# Mutations in a nanobody designed against a Mucilaginibacter phosphatase

The target was a PP2C family protein-serine/threonine phosphatase from Mucilaginibacter.

Target sequence: MEDDLTNIIDRLNQKVVSNTRGERFITLFIAKYNERTRKLNYINAGHNATILYSEGEAIPLKLGTTMIGAFEELPFLNEGEIDIEPGSLLVNYTDGLLDFEANGDKVWNEEGLMDFVLENGELPPDAFNQLLMDHLNVGIKGRPIDDITILTLRIF

Starting nanobody, numbered sequentially along the chain: QVQLQESGGGLVQAGGSLRLSCAASGRIRSGIYLGWFRQAPGKEREFVTAILWFESGANYADSVKGRFTISRDNAKNTAYLQMNSLKPEDTAVYYCAGGDDKDLNSAELYQYWGQGTQVTVSS

Modelled complex:
Amino acid sequence: MEDDLTNIIDRLNQKVVSNTRGERFITLFIAKYNERTRKLNYINAGHNATILYSEGEAIPLKLGTTMIGAFEELPFLNEGEIDIEPGSLLVNYTDGLLDFEANGDKVWNEEGLMDFVLENGELPPDAFNQLLMDHLNVGIKGRPIDDITILTLRIF
Amino acid sequence: QVQLQESGGGLVQAGGSLRLSCAASGRIRSGIYLGWFRQAPGKEREFVTAILWFESGANYADSVKGRFTISRDNAKNTAYLQMNSLKPEDTAVYYCAGGDDKDLNSAELYQYWGQGTQVTVSS
Repeated sequence: MEDDLTNIIDRLNQKVVSNTRGERFITLFIAKYNERTRKLNYINAGHNATILYSEGEAIPLKLGTTMIGAFEELPFLNEGEIDIEPGSLLVNYTDGLLDFEANGDKVWNEEGLMDFVLENGELPPDAFNQLLMDHLNVGIKGRPIDDITILTLRIF
Repeated sequence: QVQLQESGGGLVQAGGSLRLSCAASGRIRSGIYLGWFRQAPGKEREFVTAILWFESGANYADSVKGRFTISRDNAKNTAYLQMNSLKPEDTAVYYCAGGDDKDLNSAELYQYWGQGTQVTVSS
């Protein structure tokens, strides 16, 4: 079984490049959690930074590489590694959350989302997601422009 | 905003060890990485290692893997570079650097730089 994240990403990039000739790309966040060591290893390939809430900090998991399929050889490839404390919350989201607009302007940016995570990261995932969506609804009324997907995970 | 000051450089015999420190003045935000670059006379500045401030793992240039270890002390706002099994080719000015781009290896993407500390490894 192949479990080396860098090898997985290299092989995926080669497949996408060969199938699209560099004209299409994908973004992704891939991670491996070892429950015994409590270490999370990850690669962010051009995706929004997954936010880790842990011990009162909100940490953007942004190390990795470019989007997959854009370059024949990836111009850089870095793997992140972080210790996961009990009760940590991972917040994954799509571009729709940051591109969410009100009155022609974006409602918030990554820094604002980081602040929201800091303030509310102790909530259970369902409550966190609901509060975040309520926050967006208060900011704009009846104007969804793009799909918004939020996936939160609590690690005990 | 963040000012970086290196210390710990000096002269050491091949096979020896040194520990460099990089003290940061000012708050290091989540998403900032600190790292080390080095520049030998007549050569371009090259990546040595970096770590995101709140992460446990680090990234290393191939030429230093297994010999150098980066670490941090958040309470002292300081990053360390432990350099073991030093070789004459490690002779360079070592710079502490901080940035927030996902490409750790490109010096032009780092926003904060120290003034450098000389490491000389004699044969």

All structures and binding outcomes described here were predicted by computation, and none was measured.

## CDR contacts around target residues 57–59

The first variant introduced Phe54Tyr in CDR2 and Asn105Phe in CDR3, and predicted binding was reduced relative to the starting design, which remained the template. Binder Phe54 had rested against target Glu57 and Ile59, while Asn105 had only grazed target Asn78. The variant could not be placed reliably on the target, so neither the added hydroxyl nor the new ring could be singled out.

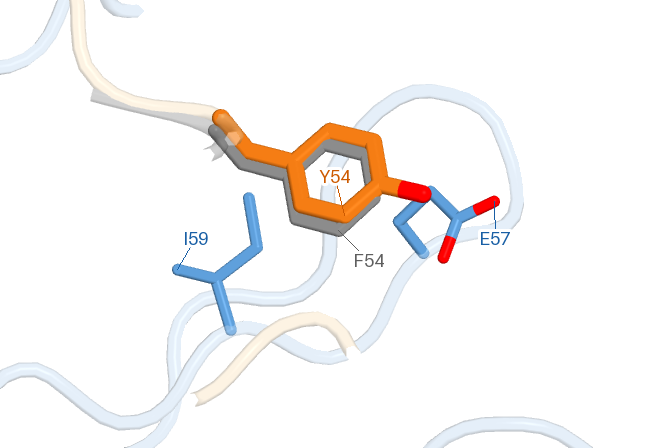
Phe54Tyr beside target Glu57 and Ile59, with the old side chain in gray, the new one in orange and target residues in blue. Here and below, any dashes link polar atoms that lie close in one sampled model; the text counts only contacts that most of the models share.

Pairing Ser30Gly in CDR1 with Phe54Met was also expected to give a weaker binder. The mutations removed a hydroxyl that had hydrogen-bonded to the backbone of target Ala58 and exchanged the ring beside target Ile59 for a flexible chain. No dependable pose emerged to explain the result.

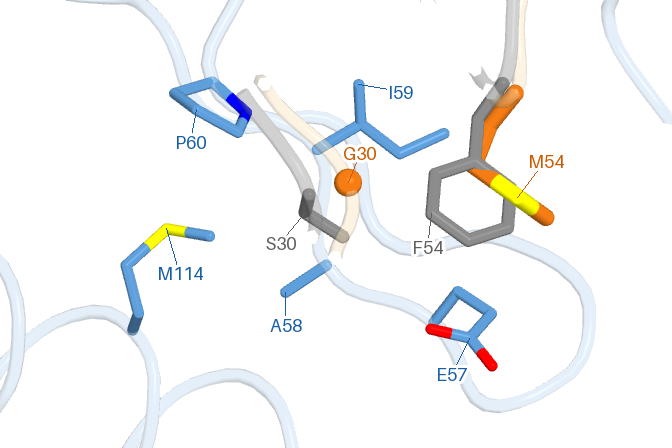
Phe54Met and Ser30Gly near target Glu57, Ala58, Ile59 and Pro60.

With Ser30Gly and the CDR3 mutation Lys102Pro, predicted binding was improved, and this variant became the template. Binder Gly30 bonded through its backbone to target Glu57, replacing the serine's bond to Ala58, and binder Arg27 gained a salt bridge to the same glutamate. Pro102 kept the lysine's contact with target Phe76 and may have stiffened the loop. Hydrogen bonds to target Lys62, Glu81 and Asp83 were lost elsewhere. Because Ser30Gly was tolerated here, Phe54Met seemed the likelier cause of the preceding decline.

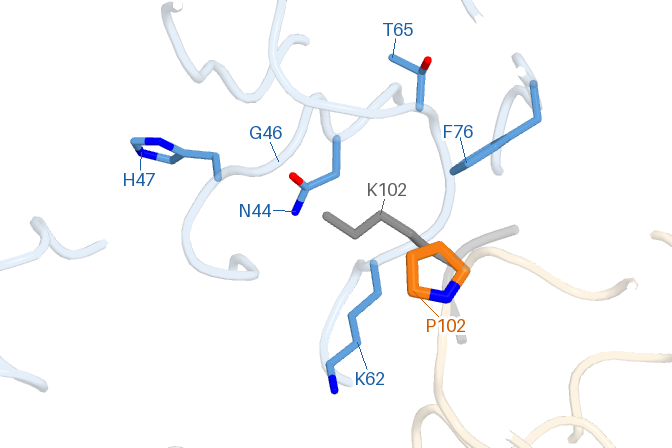
Lys102Pro with target Phe76, Lys62 and neighboring residues.

## CDR2 and the target strand at residues 81–83

Glu55Ile with Ser56Arg greatly reduced predicted binding. Binder Ile55 lay against target Ile59 and Ile82 but could not reproduce the glutamate's hydrogen bond to target Tyr42. Arg56 formed a salt bridge with target Asp83, and its backbone paired with that residue instead of Glu81, while binder Phe54 left target Ile59. The loop appeared to have slipped along the strand, at a cost the new charge pair did not repay.

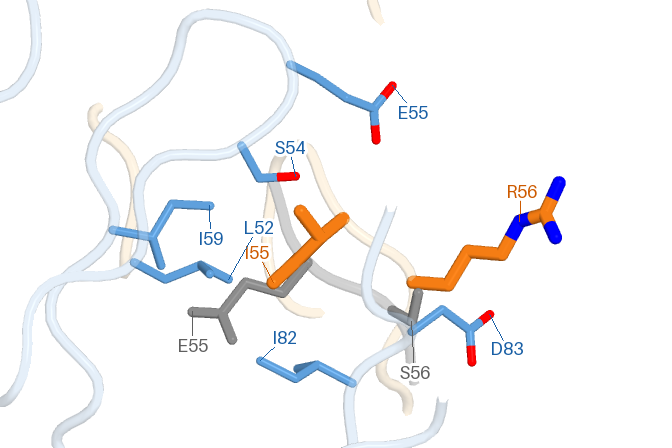
Glu55Ile and Ser56Arg near target Ile59, Ile82 and Asp83, with the old binder superposed on the new pose.

A variant carrying Ile28Val, Ser56Asn and Asn59His was expected to be a stronger binder, and all three mutations were carried forward. Asn56 preserved the serine's backbone pairing with target Glu81, and its amide added hydrogen bonds to Glu81 and Asp83. Binder His59 settled against target Asn78, which the asparagine had only brushed. Position 28 made no lasting contact in either form. The extra bonding to the strand was a plausible source of the gain, although it was not tested alone.

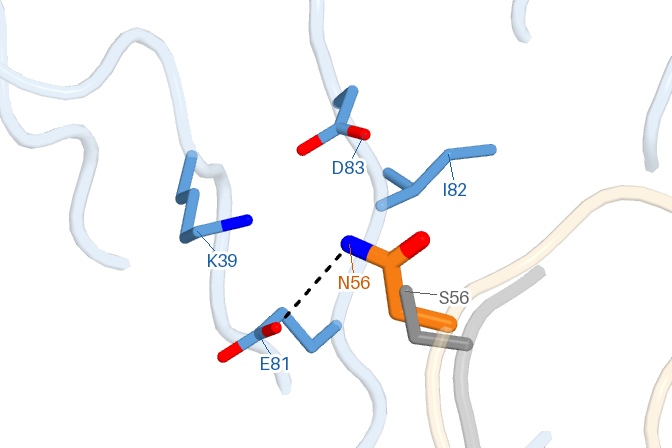
Ser56Asn beside target Lys39, Glu81, Ile82 and Asp83.

Predicted binding was sharply reduced by Arg29Asn together with Asn56Arg. Binder position 29 lost a marginal contact with target Met114. Arg56 again formed a salt bridge with target Asp83, but the backbone and side-chain bonds to Glu81 disappeared, and binder Glu55 withdrew from target Ile59. Both arginine variants suggested that close hydrogen bonding suited this acidic strand better than a long, positively charged side chain.

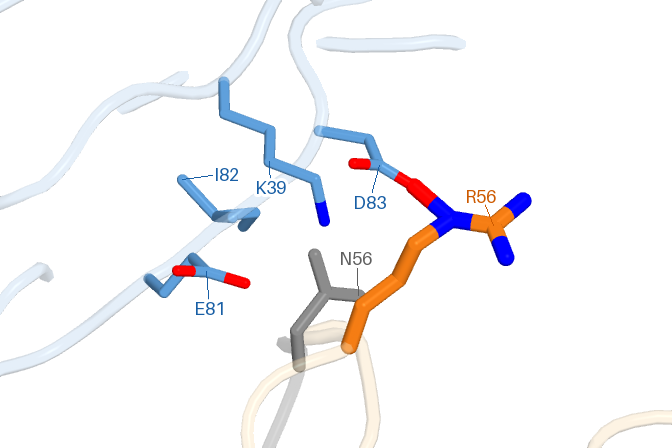
Asn56Arg with target Glu81, Ile82 and Asp83.

Combining Phe54Pro with the reversion Asn56Ser was expected to yield a much weaker binder. Pro54 still touched target Ile59 but no longer reached Glu57, which also lost its salt bridge to binder Arg27. Ser56 made only glancing contact with the strand, and new packing on target Leu63 and Asn78 did not compensate. Since serine had paired with target Glu81 in earlier templates, the proline may have distorted CDR2.

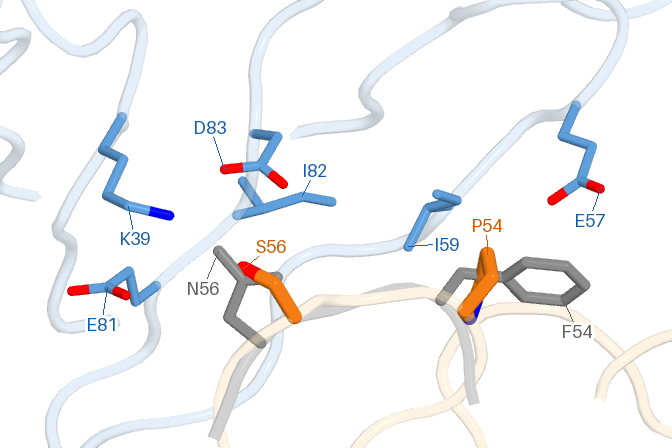
Asn56Ser and Phe54Pro near target Glu57, Ile59, Glu81 and Asp83.

## CDR1 and the contact with target Asn78

Gly30Lys and His59Val together left predicted binding greatly reduced. Whereas the glycine had lain loosely near target residues 58–60, Lys30 formed a salt bridge with target Glu57. However, binder Arg27 lost its own bridge to that residue, and binder Asp100 lost one to target Lys62. Val59 retained the packing against target Asn78. The lysine seemed mainly to displace an existing partner.

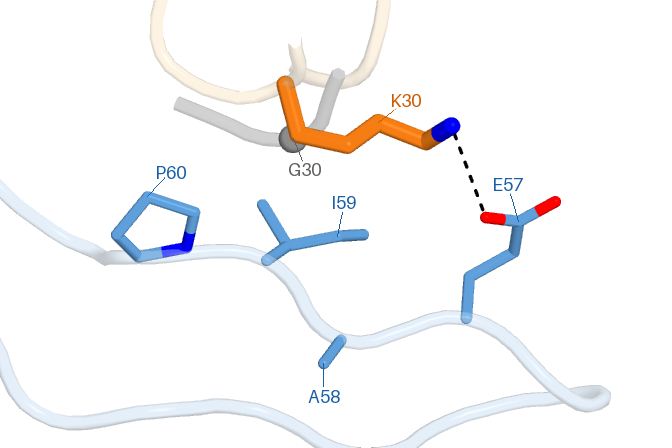
Gly30Lys alongside target Glu57, Ala58, Ile59 and Pro60.

The variant with Arg29His, His59Thr and Leu104His was expected to be a far weaker binder. Position 29 exchanged a faint contact with target Met114 for one with Glu111. Thr59 no longer held target Asn78, His104 lost the leucine's packing against target Leu63, and binder Pro102 came away from Leu63 and Phe76. A polar ring at 104 may have suited this hydrophobic patch poorly, though its effect was not isolated.

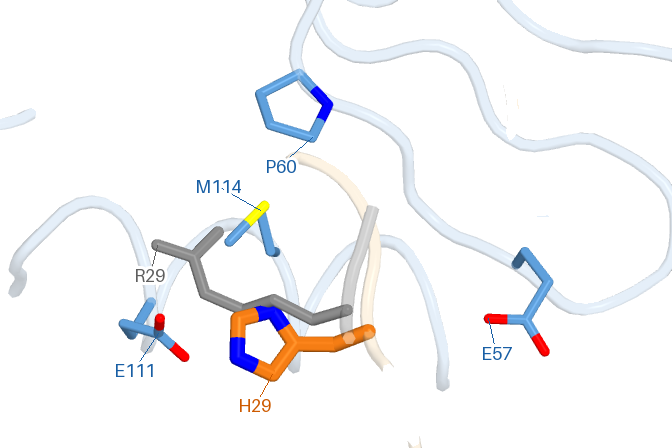
Arg29His near target Glu57, Pro60, Glu111 and Met114.

## CDR3 and the target loops at residues 62–78

Leu52Pro with Asn105Tyr improved predicted binding, and both mutations entered the template. Binder Asn105 had made no stable contact, whereas Tyr105 lay against target Phe76 and hydrogen-bonded to Asn78. An aromatic ring with a polar tip plausibly matched this mixed surface. Binder positions 52 and 102 gave up their contact with target Leu63, which binder Tyr33 now met. The proline could also have contributed by reshaping CDR2.

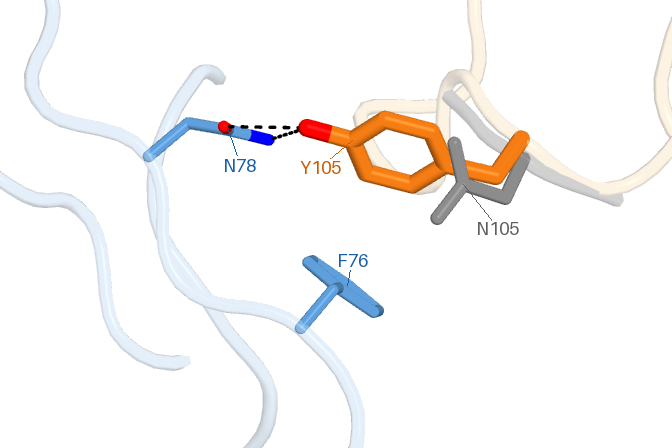
Asn105Tyr beside target Phe76 and Asn78.

When Asp100Asn was combined with Tyr105Arg, predicted binding was severely reduced. The first mutation removed a negative charge at the fringe of target Lys62, and the second replaced the tyrosine that had engaged target Phe76 and Asn78. Either could have mattered, but the modelled complex was too uncertain to reveal new contacts.

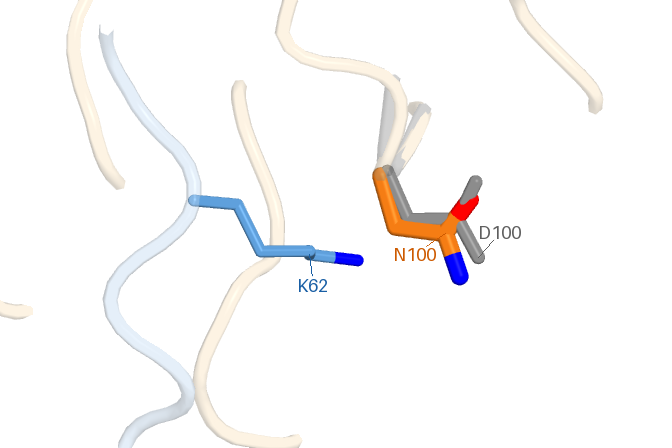
Asp100Asn near target Lys62, with the variant superposed on the earlier design's pose.

After His59Asn and Asp103Asn, predicted binding was essentially unchanged, and the template was retained. Binder Asn59 kept a hydrogen bond to target Asn78 without the histidine's packing, and Asn103 lay against target Phe76 as the aspartate had. Binder Arg29 lost its packing against target Glu111. Neither the ring at 59 nor the charge at 103 appeared essential in this setting.

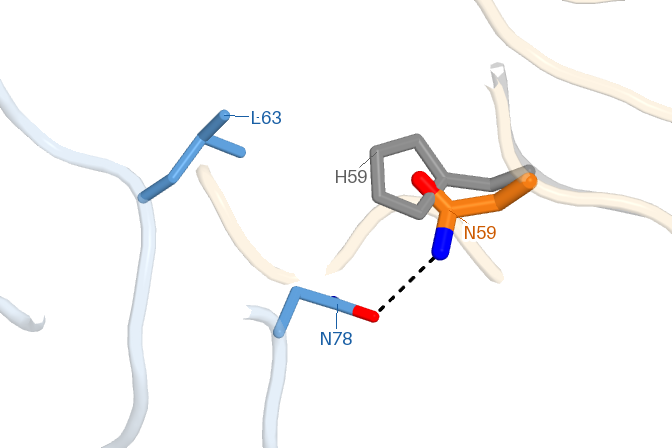
His59Asn with target Leu63 and Asn78.

## Binder residues 54–56 between the target strands

Asn56His paired with Pro102Ile was expected to make a weaker binder. His56 retained the backbone pairing with target Glu81 and bonded to Lys39 and Asp83, but lacked the asparagine's side-chain bond to Glu81. Ile102 touched target Lys62 as well as Phe76, while binder Leu104 lost target Leu63. The broader packing did not explain the decline, which may instead have reflected these losses or a more flexible CDR3.

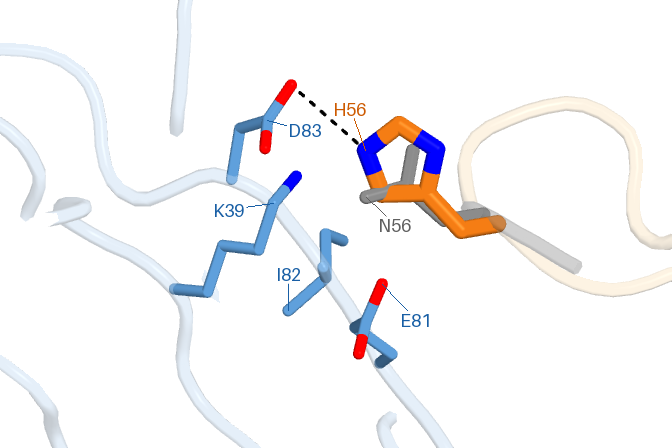
Asn56His among target Lys39, Glu81, Ile82 and Asp83.

Predicted binding was likewise reduced with Gly31Ser and Glu55Asp. Ser31 lost the glycine's light contact with target Ile59 and Pro60. The shorter Asp55 still hydrogen-bonded to target Tyr42, but shifted from Ile59 and Ile82 toward Leu63 and Glu81, and binder Leu104 again left Leu63. The glutamate's length may therefore have mattered as well as its carboxylate.

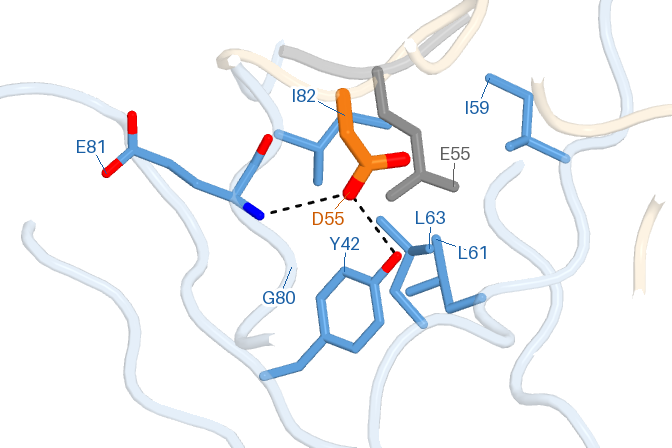
Glu55Asp with target Tyr42, Ile59, Leu63, Glu81 and Ile82.

A much weaker binder was expected from Phe54Ile with Tyr105Asp. Ile54 reached target Ile59 but not Glu57, and Asp105 kept none of the tyrosine's contacts with target Phe76 and Asn78. Binder Arg29 and Glu55 also lost packing. Smaller side chains apparently could not cover the surfaces spanned by the rings, although the share of each mutation was unresolved.

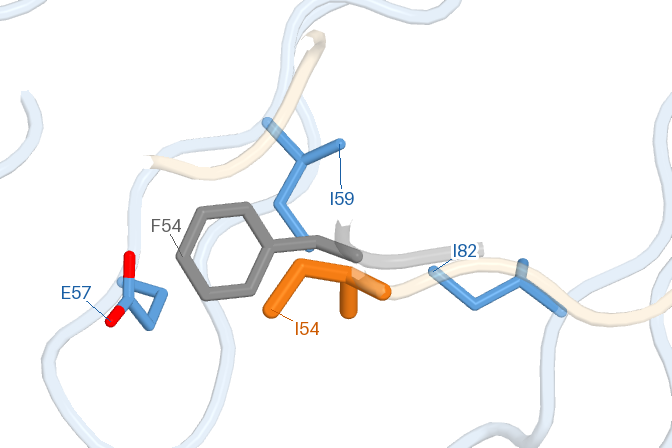
Phe54Ile near target Glu57, Ile59 and Ile82.

Together, Arg27Lys, Gly31Asn and Asn56Gly greatly reduced predicted binding. Lys27 formed its salt bridge with target Glu111 instead of Glu57, and Asn31 found no consistent partner. Gly56 kept the backbone pairing with target Glu81 but had no side chain to bond to Glu81 or Asp83. Binder Glu55 moved from target Ile59 to Leu63, which binder Leu104 vacated. Backbone pairing alone seemed insufficient to preserve the arrangement.

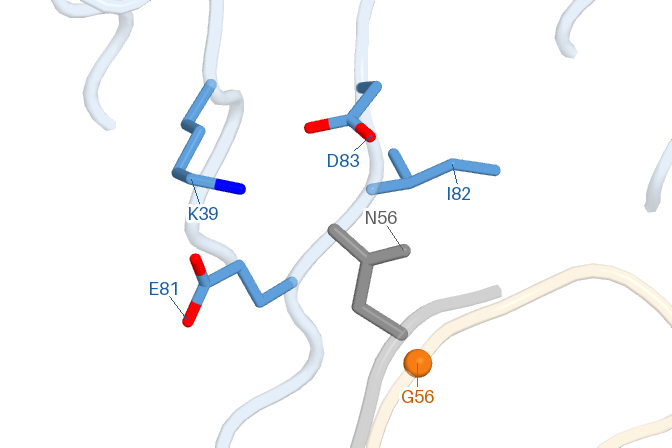
Asn56Gly beside target Lys39, Glu81, Ile82 and Asp83.

## The whole interface

The best design was the template established by Leu52Pro and Asn105Tyr, which also carried Ile28Val, Ser30Gly, Ser56Asn, Asn59His and Lys102Pro. Its interface was modelled with confidence, and it was expected to be a much stronger binder than the starting nanobody.

Final sequence: QVQLQESGGGLVQAGGSLRLSCAASGRVRGGIYLGWFRQAPGKEREFVTAIPWFENGAHYADSVKGRFTISRDNAKNTAYLQMNSLKPEDTAVYYCAGGDDPDLYSAELYQYWGQGTQVTVSS

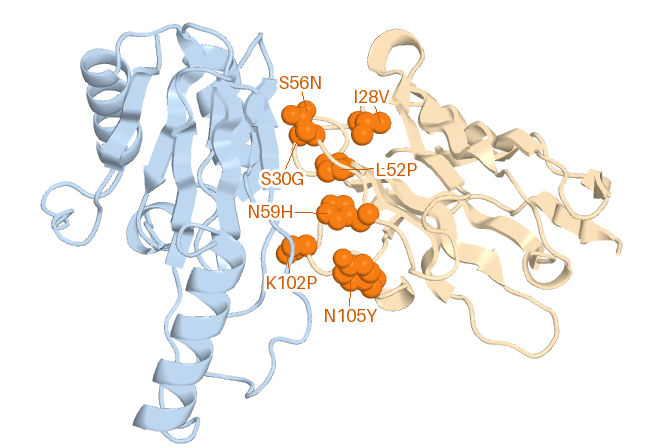
The final complex, with the target in pale blue, the binder in pale orange and side chains that differ from the start as orange spheres.

In CDR2, the predictions favored phenylalanine at 54 against target Glu57 and Ile59, glutamate at 55 reaching target Tyr42 and the neighboring isoleucines, and asparagine at 56 bonding to target Glu81 and Asp83. Binder position 59 accepted histidine or asparagine as a partner for target Asn78. In CDR3, they favored proline at 102 against target Phe76, leucine at 104 against target Leu63, and tyrosine at 105 spanning target Phe76 and Asn78. The preferred CDR1 presented Arg27 and the Gly30 backbone to target Glu57, Arg29 to target Glu111 and Asp115, and Tyr33 to target Leu63.

The predictions disfavored variants that replaced binder Phe54, shortened Glu55 or made it nonpolar, placed arginine at 56 or lysine at 30, or put a charge at 105. Because mutations were made in groups, these preferences remained inferences, but a new salt bridge repeatedly failed to improve predicted binding when established contacts were lost alongside it.